Changing a minibinder against the LTD domain of a snail intermediate filament protein

The target is the LTD domain of non-neuronal cytoplasmic intermediate filament protein A from Helix pomatia: GSMTVQRSSKGPIAFNSVDQSGSNIVIENTTSGARAKTQSLKGWRVDKTVAGRVAASIELKNYDLPPNTKYTIWAKGAKDRATADNEQIADMFSLGVG

The starting design is a 65-residue minibinder: MIIIEINENGDEVVFSEEVIEILKKHPKKFEKISSKKELWNKLYFLFLAEGVKEENINLISLKKV

Here is the predicted structure of the unmutated complex.
């Protein structure tokens, strides 16, 4: 959760976790209850910004993520290949391993 | 490693424990933040001043194009 005084609204697609060693990023469909809705990941991306510019960008797969489920992006060194439709291997950067 | 996560289509900002510990050392610097951009700029330069190498400051954002 947020540790600062921020008004908390995750939006329908949000980070679940970002591994501190840079091995993976987990994204979730946060919709539930009466608002539960499958969310297309088409057009979503994860950017790493350094000094005000995008240093790396991961475009998510065209995948329909069901409510309350997760999508995992693995660093290339952390997993050799994607084994499920709800995951991908990013070949663009290590997210801090190293 | 410093990780700052931004859910661009929501208003949540998430800090790792390392970030929180540094923020506790500088409570007055963040009293009157009016925007996410101001927050990021202050955090970025604070971490540089604390000796964190630029390559270890990770502003990670999730957004729809």
């Amino acid at each position: 959760g947020s540790m600062t005084v921020q008004r908390s609204s995750k939006g329908p697609i949000a980070f679940n976790s970002v591994d501190q060693s840079g091995s993976n990023i987990v994204i979730e469909n946060t919709t539930s209850g009466a608002r539960a809705k499958t969310q297309s990941l088409k057009g979503w991306r994860v950017d790493k910004t350094v000094a005000g510019r995008v240093a790396a960008s991961i475009e998510l797969k065209n995948y329909d993520l069901p409510p309350n489920t997760k999508y995992t992006i693995w660093a290339k060194g952390a997993k050799d290949r994607a084994t499920a439709d709800n995951e991908q291997i990013a070949d663009m950067f290590s997210l801090g391993v190293g | 490693m410093i990780i700052i996560e931004i859910n661009e289509n929501g208003d949540e900002v998430v800090f790792s424990e390392e970030v929180i510990e540094i923020l506790k050392k500088h409570p007055k610097k963040f009293e009157k933040i009016s925007s996410k951009k101001e927050l990021w700029n202050k955090l970025y330069f604070l971490f540089l001043a604390e000796g964190v190498k630029e390559e270890n400051i990770n502003l990670i954002s999730l957004k729809k194009v």

At the starting site, the binder's third strand and tail pair backbone to backbone with target G43, R45, D47 and T49. Beside this strand edge lies a largely hydrophobic target patch that includes I13, A14, F15, V18 and W44, covered by side chains from the binder's first and third strands.

Every structure and binding outcome here comes from computation, not experiment. Each design is made from and compared with the running best, initially the starting design. All changes are to the binder.

1. How would N7->D + D11->S + S61->G alter engagement with the target? Binder N7 touches target A14 and hydrogen-bonds to the target's F15 backbone, D11 grazes target Q6 and S8, and S61 pairs with the backbone of target D47. Prediction: Engagement is about the same, and the changes are not kept. D7 has no stable contact, S11 brushes the target, and G61 preserves the pairing. The binder shifts and its E12 gains a salt bridge with target K10, which may help offset the losses.

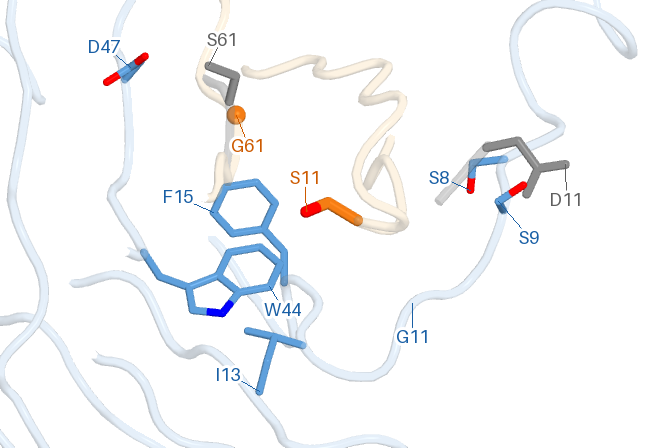
S61->G and D11->S with target S8, S9, W44 and D47; in close-ups, old side chains are gray, new ones orange and target residues blue. Here and below, any dashes link polar atoms that lie close in one sampled model; only those that persist from model to model count as bonds in the text.

2. Is L39->Q affinity-enhancing, affinity-reducing or neutral? L39, in the binder's second helix, has no lasting contact with the target. Prediction: Neutral, so the running best stands. Q39 makes no stable contact either, which probably explains why a polar side chain is tolerated.

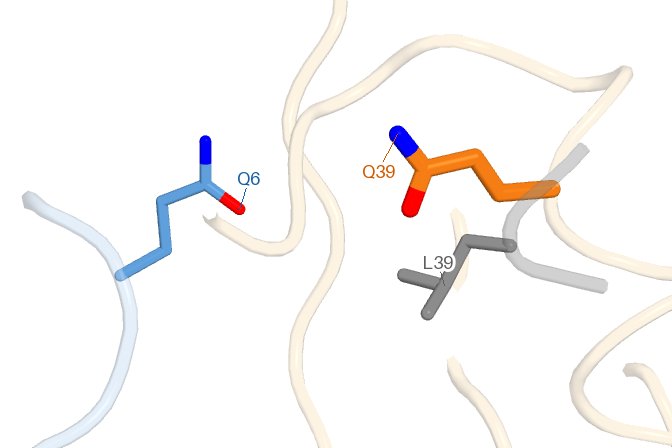
L39->Q, shown with target Q6.

3. What effect does D11->E + I20->Y + L62->W have on affinity? Binder D11 grazes target Q6 and S8, I20 lies off the interface in the first helix, and L62 nestles among target I13, A14, F15, I27 and W44. Prediction: Affinity decreases, and the changes are dropped. The binder can no longer be placed reliably. Tryptophan may be too bulky for the space leucine fills, although the other changes could share the blame.

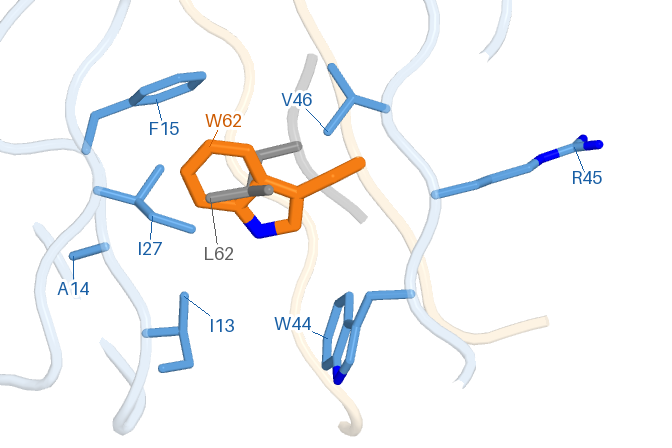
L62->W with target I13, A14, F15, I27 and W44.

4. How would F15->S in a binder loop affect engagement? This phenylalanine only skims target M3. Prediction: Engagement is essentially unchanged, and the starting design stays. In a shifted pose, the serine brushes target V5 and Q6, and binder D11 forms a salt bridge with target K10. The ring seems to contribute little in the starting arrangement.

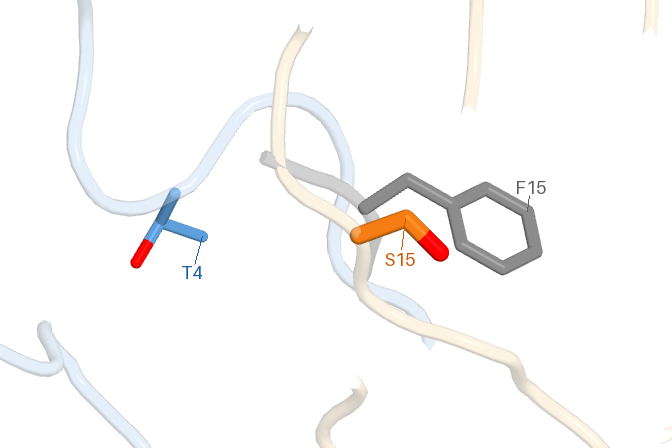
Binder F15->S with target T4.

5. Does M1->E + K28->P + S61->A enhance affinity, reduce it or leave it alone? Binder M1 rests on target Q20, S21 and L95, loop residue K28 has no regular target partner, and S61 pairs with target D47. Prediction: It reduces affinity and is discarded. No dependable pose emerges, so contacts cannot explain the result. A charge in place of methionine's greasy chain, or a loop constrained by proline, might contribute.

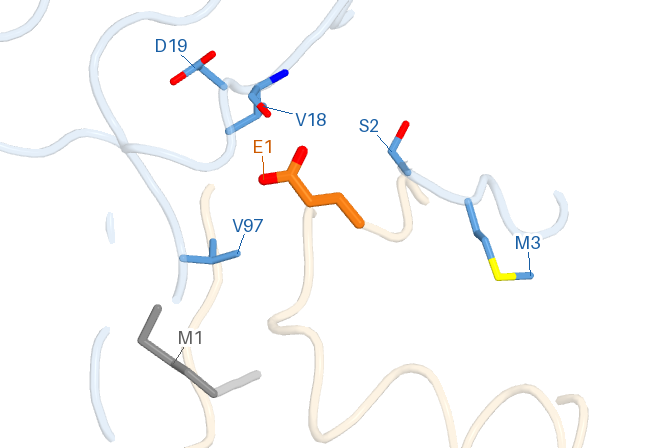
M1->E with target S2, M3, V18, D19 and V97, the old binder overlaid on the new pose.

6. What does E5->L do to affinity? E5, in the binder's first strand, lies against target F15 and V18. Prediction: Affinity increases, and this design becomes the running best. L5 keeps both contacts and also reaches target I25. The likely reason is that burying a carboxylate against nonpolar side chains costs it favorable contact with water, whereas leucine covers them without that penalty.

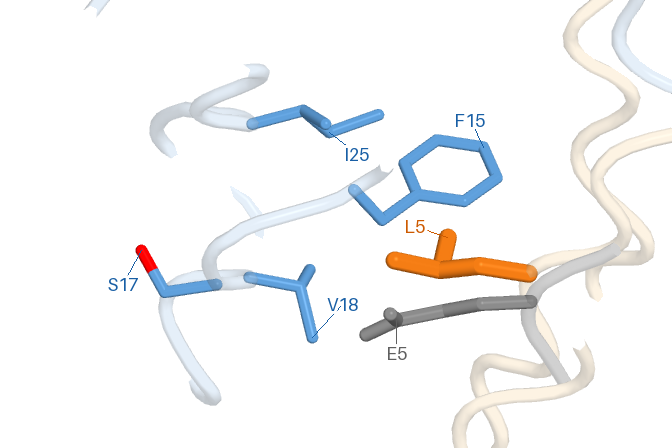
E5->L with target F15, S17, V18 and I25.

7. How would N9->D change engagement? N9 sits in a binder loop, against target W44. Prediction: It leaves engagement about the same and is not carried forward. D9 still leans on target W44, and binder D11 gains a salt bridge with target R7. Aspartate closely matches asparagine in size, which may be all this contact requires.

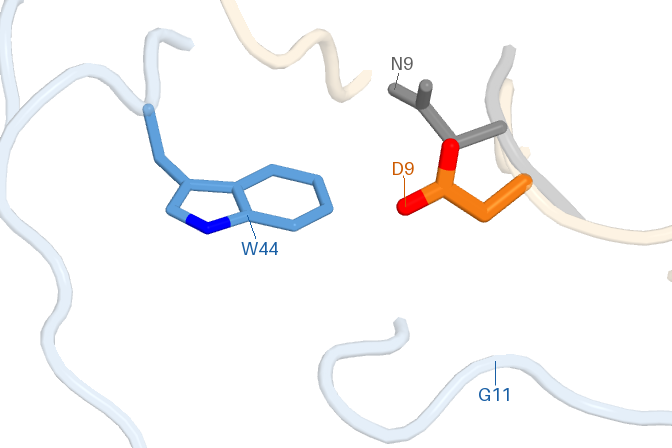
N9->D with target G11 and W44.

8. Is E12->L + F47->L + N58->P affinity-enhancing, affinity-reducing or neutral? Binder E12 now touches target F15 and hydrogen-bonds to its backbone, helix residue F47 is off the interface, and N58 hydrogen-bonds to target K48. Prediction: Neutral, and the running best holds. The binder moves, setting L12 on target F15, V18 and I25, and P58 on target K48, V50 and G98. Binder L5 meanwhile leaves target F15, so one hydrophobic contact appears to replace another.

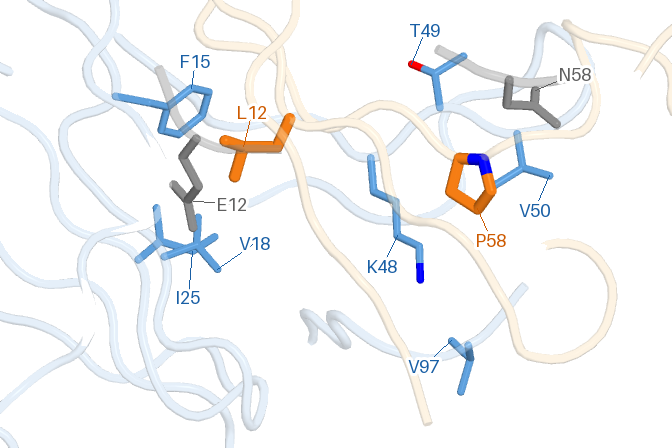
E12->L and N58->P with target F15, V18, I25, K48 and V50, the old binder overlaid on the new pose.

9. What effect does N9->D + D11->T + E12->L have on affinity? Binder N9 touches target W44. In the second strand, D11 grazes target R7 and S8, while E12 contacts target F15 and bonds to its backbone. Prediction: Affinity increases, and all three changes join the running best. D9 hydrogen-bonds to the backbone of target K10, while T11 and L12 make only glancing contact. In the shifted pose, binder N7 regains target A14 and the F15 backbone, and binder E8 meets target W44. This reseating may explain the gain, but no single change can claim it, and N9->D alone is neutral.

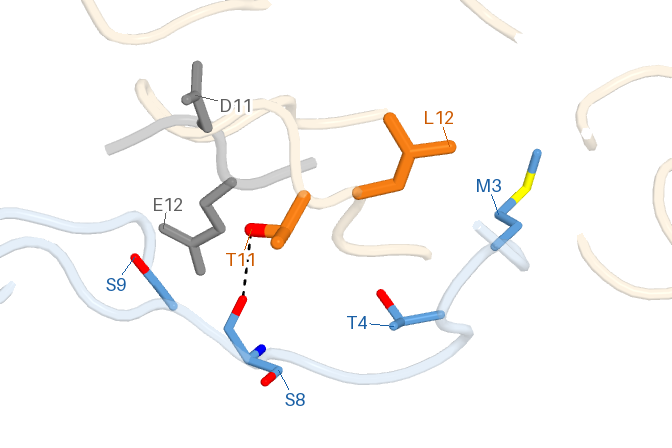
E12->L and D11->T with target M3, T4, S8 and S9, the old binder overlaid on the new pose.

10. How would L23->Y alter engagement? L23, in the binder's first helix, makes no sustained target contact. Prediction: Engagement is about the same, so leucine stays. Y23 is likewise off the interface, apparently leaving its ring nothing to add. Elsewhere, some contacts form and others lapse.

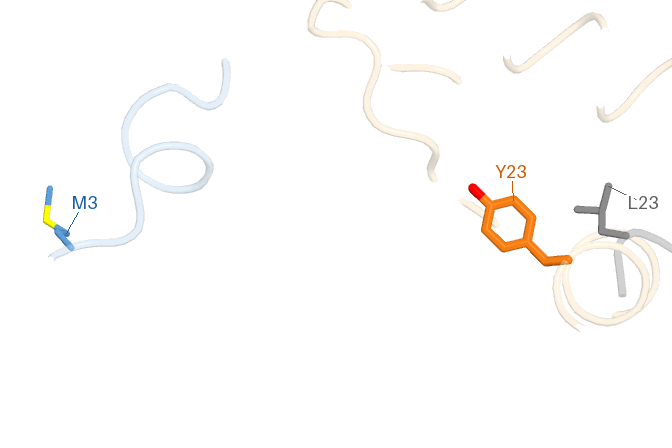
L23->Y, shown with target M3.

11. Does T11->S + L23->Y + Y44->K enhance affinity, reduce it or neither? Binder T11 skims target S8 and S9, L23 has no target partner, and Y44 reaches from the second helix to target V50 and A51. Prediction: Neither, and the changes are set aside. S11 hydrogen-bonds to target S8, while K44 loses the tyrosine's contacts. The pose shifts, and new packing on target V5, Q6 and K10 may compensate.

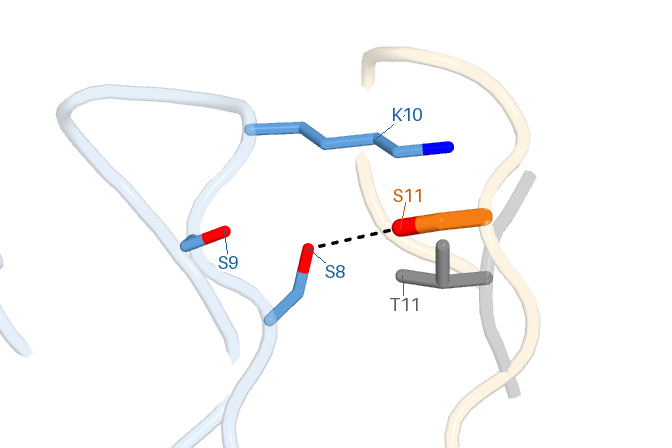
T11->S with target S8, S9 and K10.

12. What does L5->S + E8->Y + T11->Y do to affinity? Binder L5 covers target F15 and V18, E8 rests on target W44, and T11 skims target S8 and S9. Prediction: Affinity decreases, and the running best is retained. In a different pose, S5 pairs with the backbone of target M3 and V5, Y8 touches target Q6, and Y11 scarcely reaches target F15. Removing leucine from the hydrophobic patch is a plausible cause, though its effect cannot be separated from that of the tyrosines.

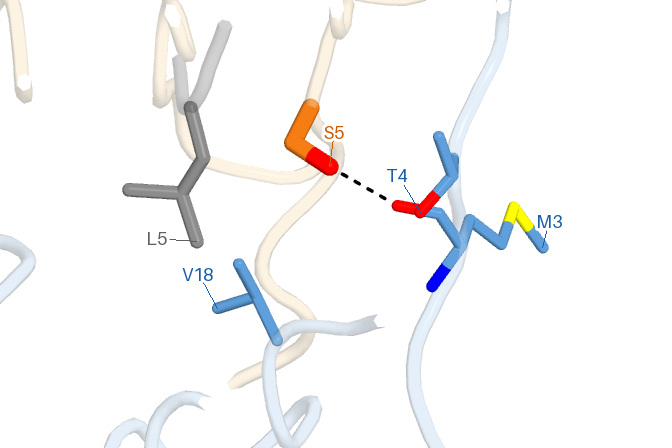
L5->S with target M3, T4 and V18, the old binder overlaid on the new pose.

13. How would E31->H affect engagement? E31 lies in a binder loop with no stable hold on the target. Prediction: Engagement is effectively unchanged, and the change is not kept. H31 finds no lasting partner either, suggesting that the charge here matters little to the interface.

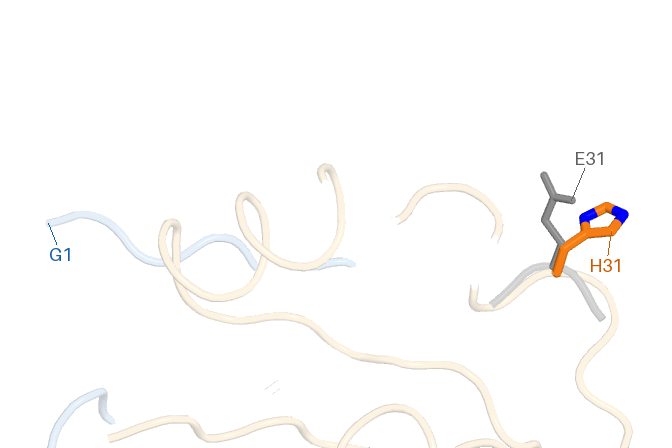
E31->H, shown with target G1.

14. Is L5->E + V14->E + S61->A affinity-enhancing, affinity-reducing or neutral? Binder L5 covers target F15 and V18, loop residue V14 grazes target T4 and V5, and S61 pairs with target D47. Prediction: Strongly affinity-reducing, so it is discarded. E5 still lies against target F15 and V18, E14 has no stable contact, and A61 keeps the pairing. Binder F15 also loses target V18. Returning a charge to the hydrophobic patch probably hurts, as design 6 suggests, but the other changes may deepen the loss.

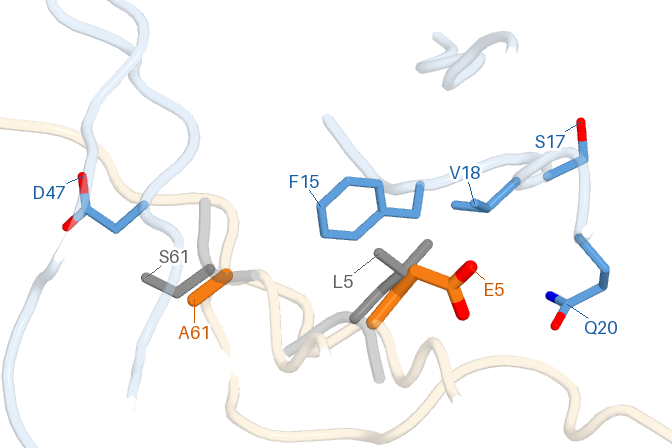
L5->E and S61->A with target F15, S17, V18, Q20 and D47.

15. What effect does I3->M have on affinity? I3, in the binder's first strand, sits against target V18 and F93. Prediction: No discernible effect, and isoleucine stays. Binder M3 keeps both contacts and adds target G22, while packing on target T49, V50 and A51 lapses elsewhere. Either nonpolar side chain seems to serve here.

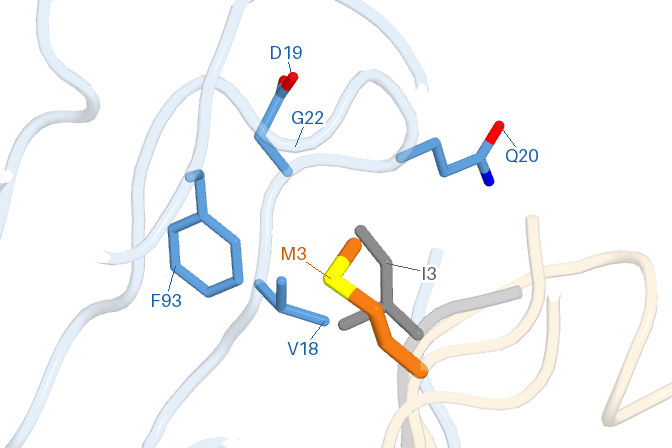
I3->M with target V18, G22 and F93.

16. How would I6->E + V14->S + I20->K change engagement? Binder I6, in the first strand, just brushes target F15, V14 grazes target T4 and V5, and I20 is off the interface. Prediction: It greatly strengthens engagement and becomes the running best. E6 and S14 only skim target F15 and T4 respectively, and K20 has no stable contact. Elsewhere, binder K63 gains a salt bridge with target D47. These contacts do not explain so large a gain. The polar replacements might favor the binder's own fold, but none is tested alone.

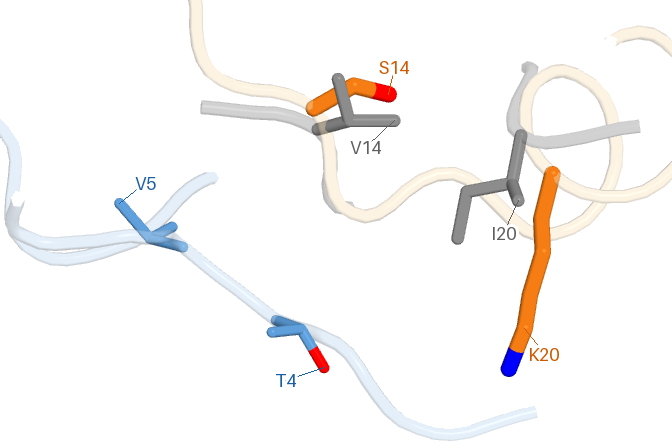
V14->S and I20->K with target T4 and V5.

Design 16 is the best overall and is predicted to bind far better than the start. It carries E5->L + I6->E + N9->D + D11->T + E12->L + V14->S + I20->K.

Its sequence is: MIIILENEDGTLVSFSEEVKEILKKHPKKFEKISSKKELWNKLYFLFLAEGVKEENINLISLKKV

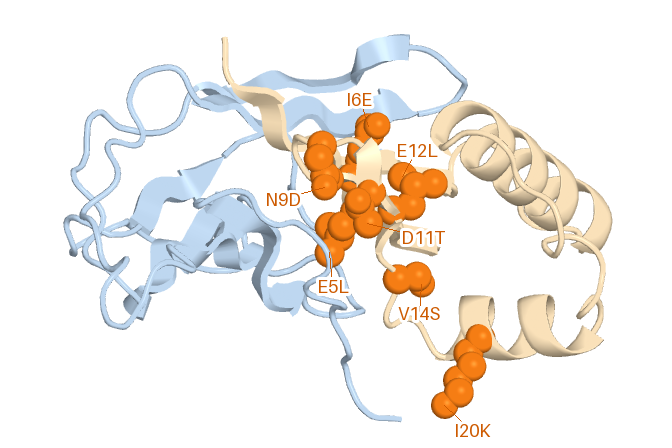
The final complex, with the target pale blue, the binder pale orange and side chains that differ from the start as orange spheres.

What does this target want from a binder? The predictions favor a strand that pairs with the target's strand edge, joining binder L59, S61, K63 and V65 to target T49, D47, R45 and G43 respectively. These bonds use the backbone, while the lysine at binder position 63 adds a salt bridge with target D47, despite lying near the like charge of target R45.

They also favor nonpolar cover for the neighboring patch. The clearest case is leucine at binder position 5, against target F15 and V18. Binder L62 sits among target I13, A14, F15 and W44, binder I60 and F15 extend the cover, and position 3 accepts isoleucine or methionine. At the rim, binder N7 supplies a hydrogen bond to the target's F15 backbone. Polar side chains at binder positions 6, 14 and 20 are favored as a group, as is the combination of D9, T11 and L12.

The predictions argue most directly against glutamate at binder position 5. Serine there, tryptophan at 62 and alanine at 61 also warrant caution, though each appears only alongside other changes. Single changes away from the interface, at binder positions 23, 31 and 39, bring no predicted gain.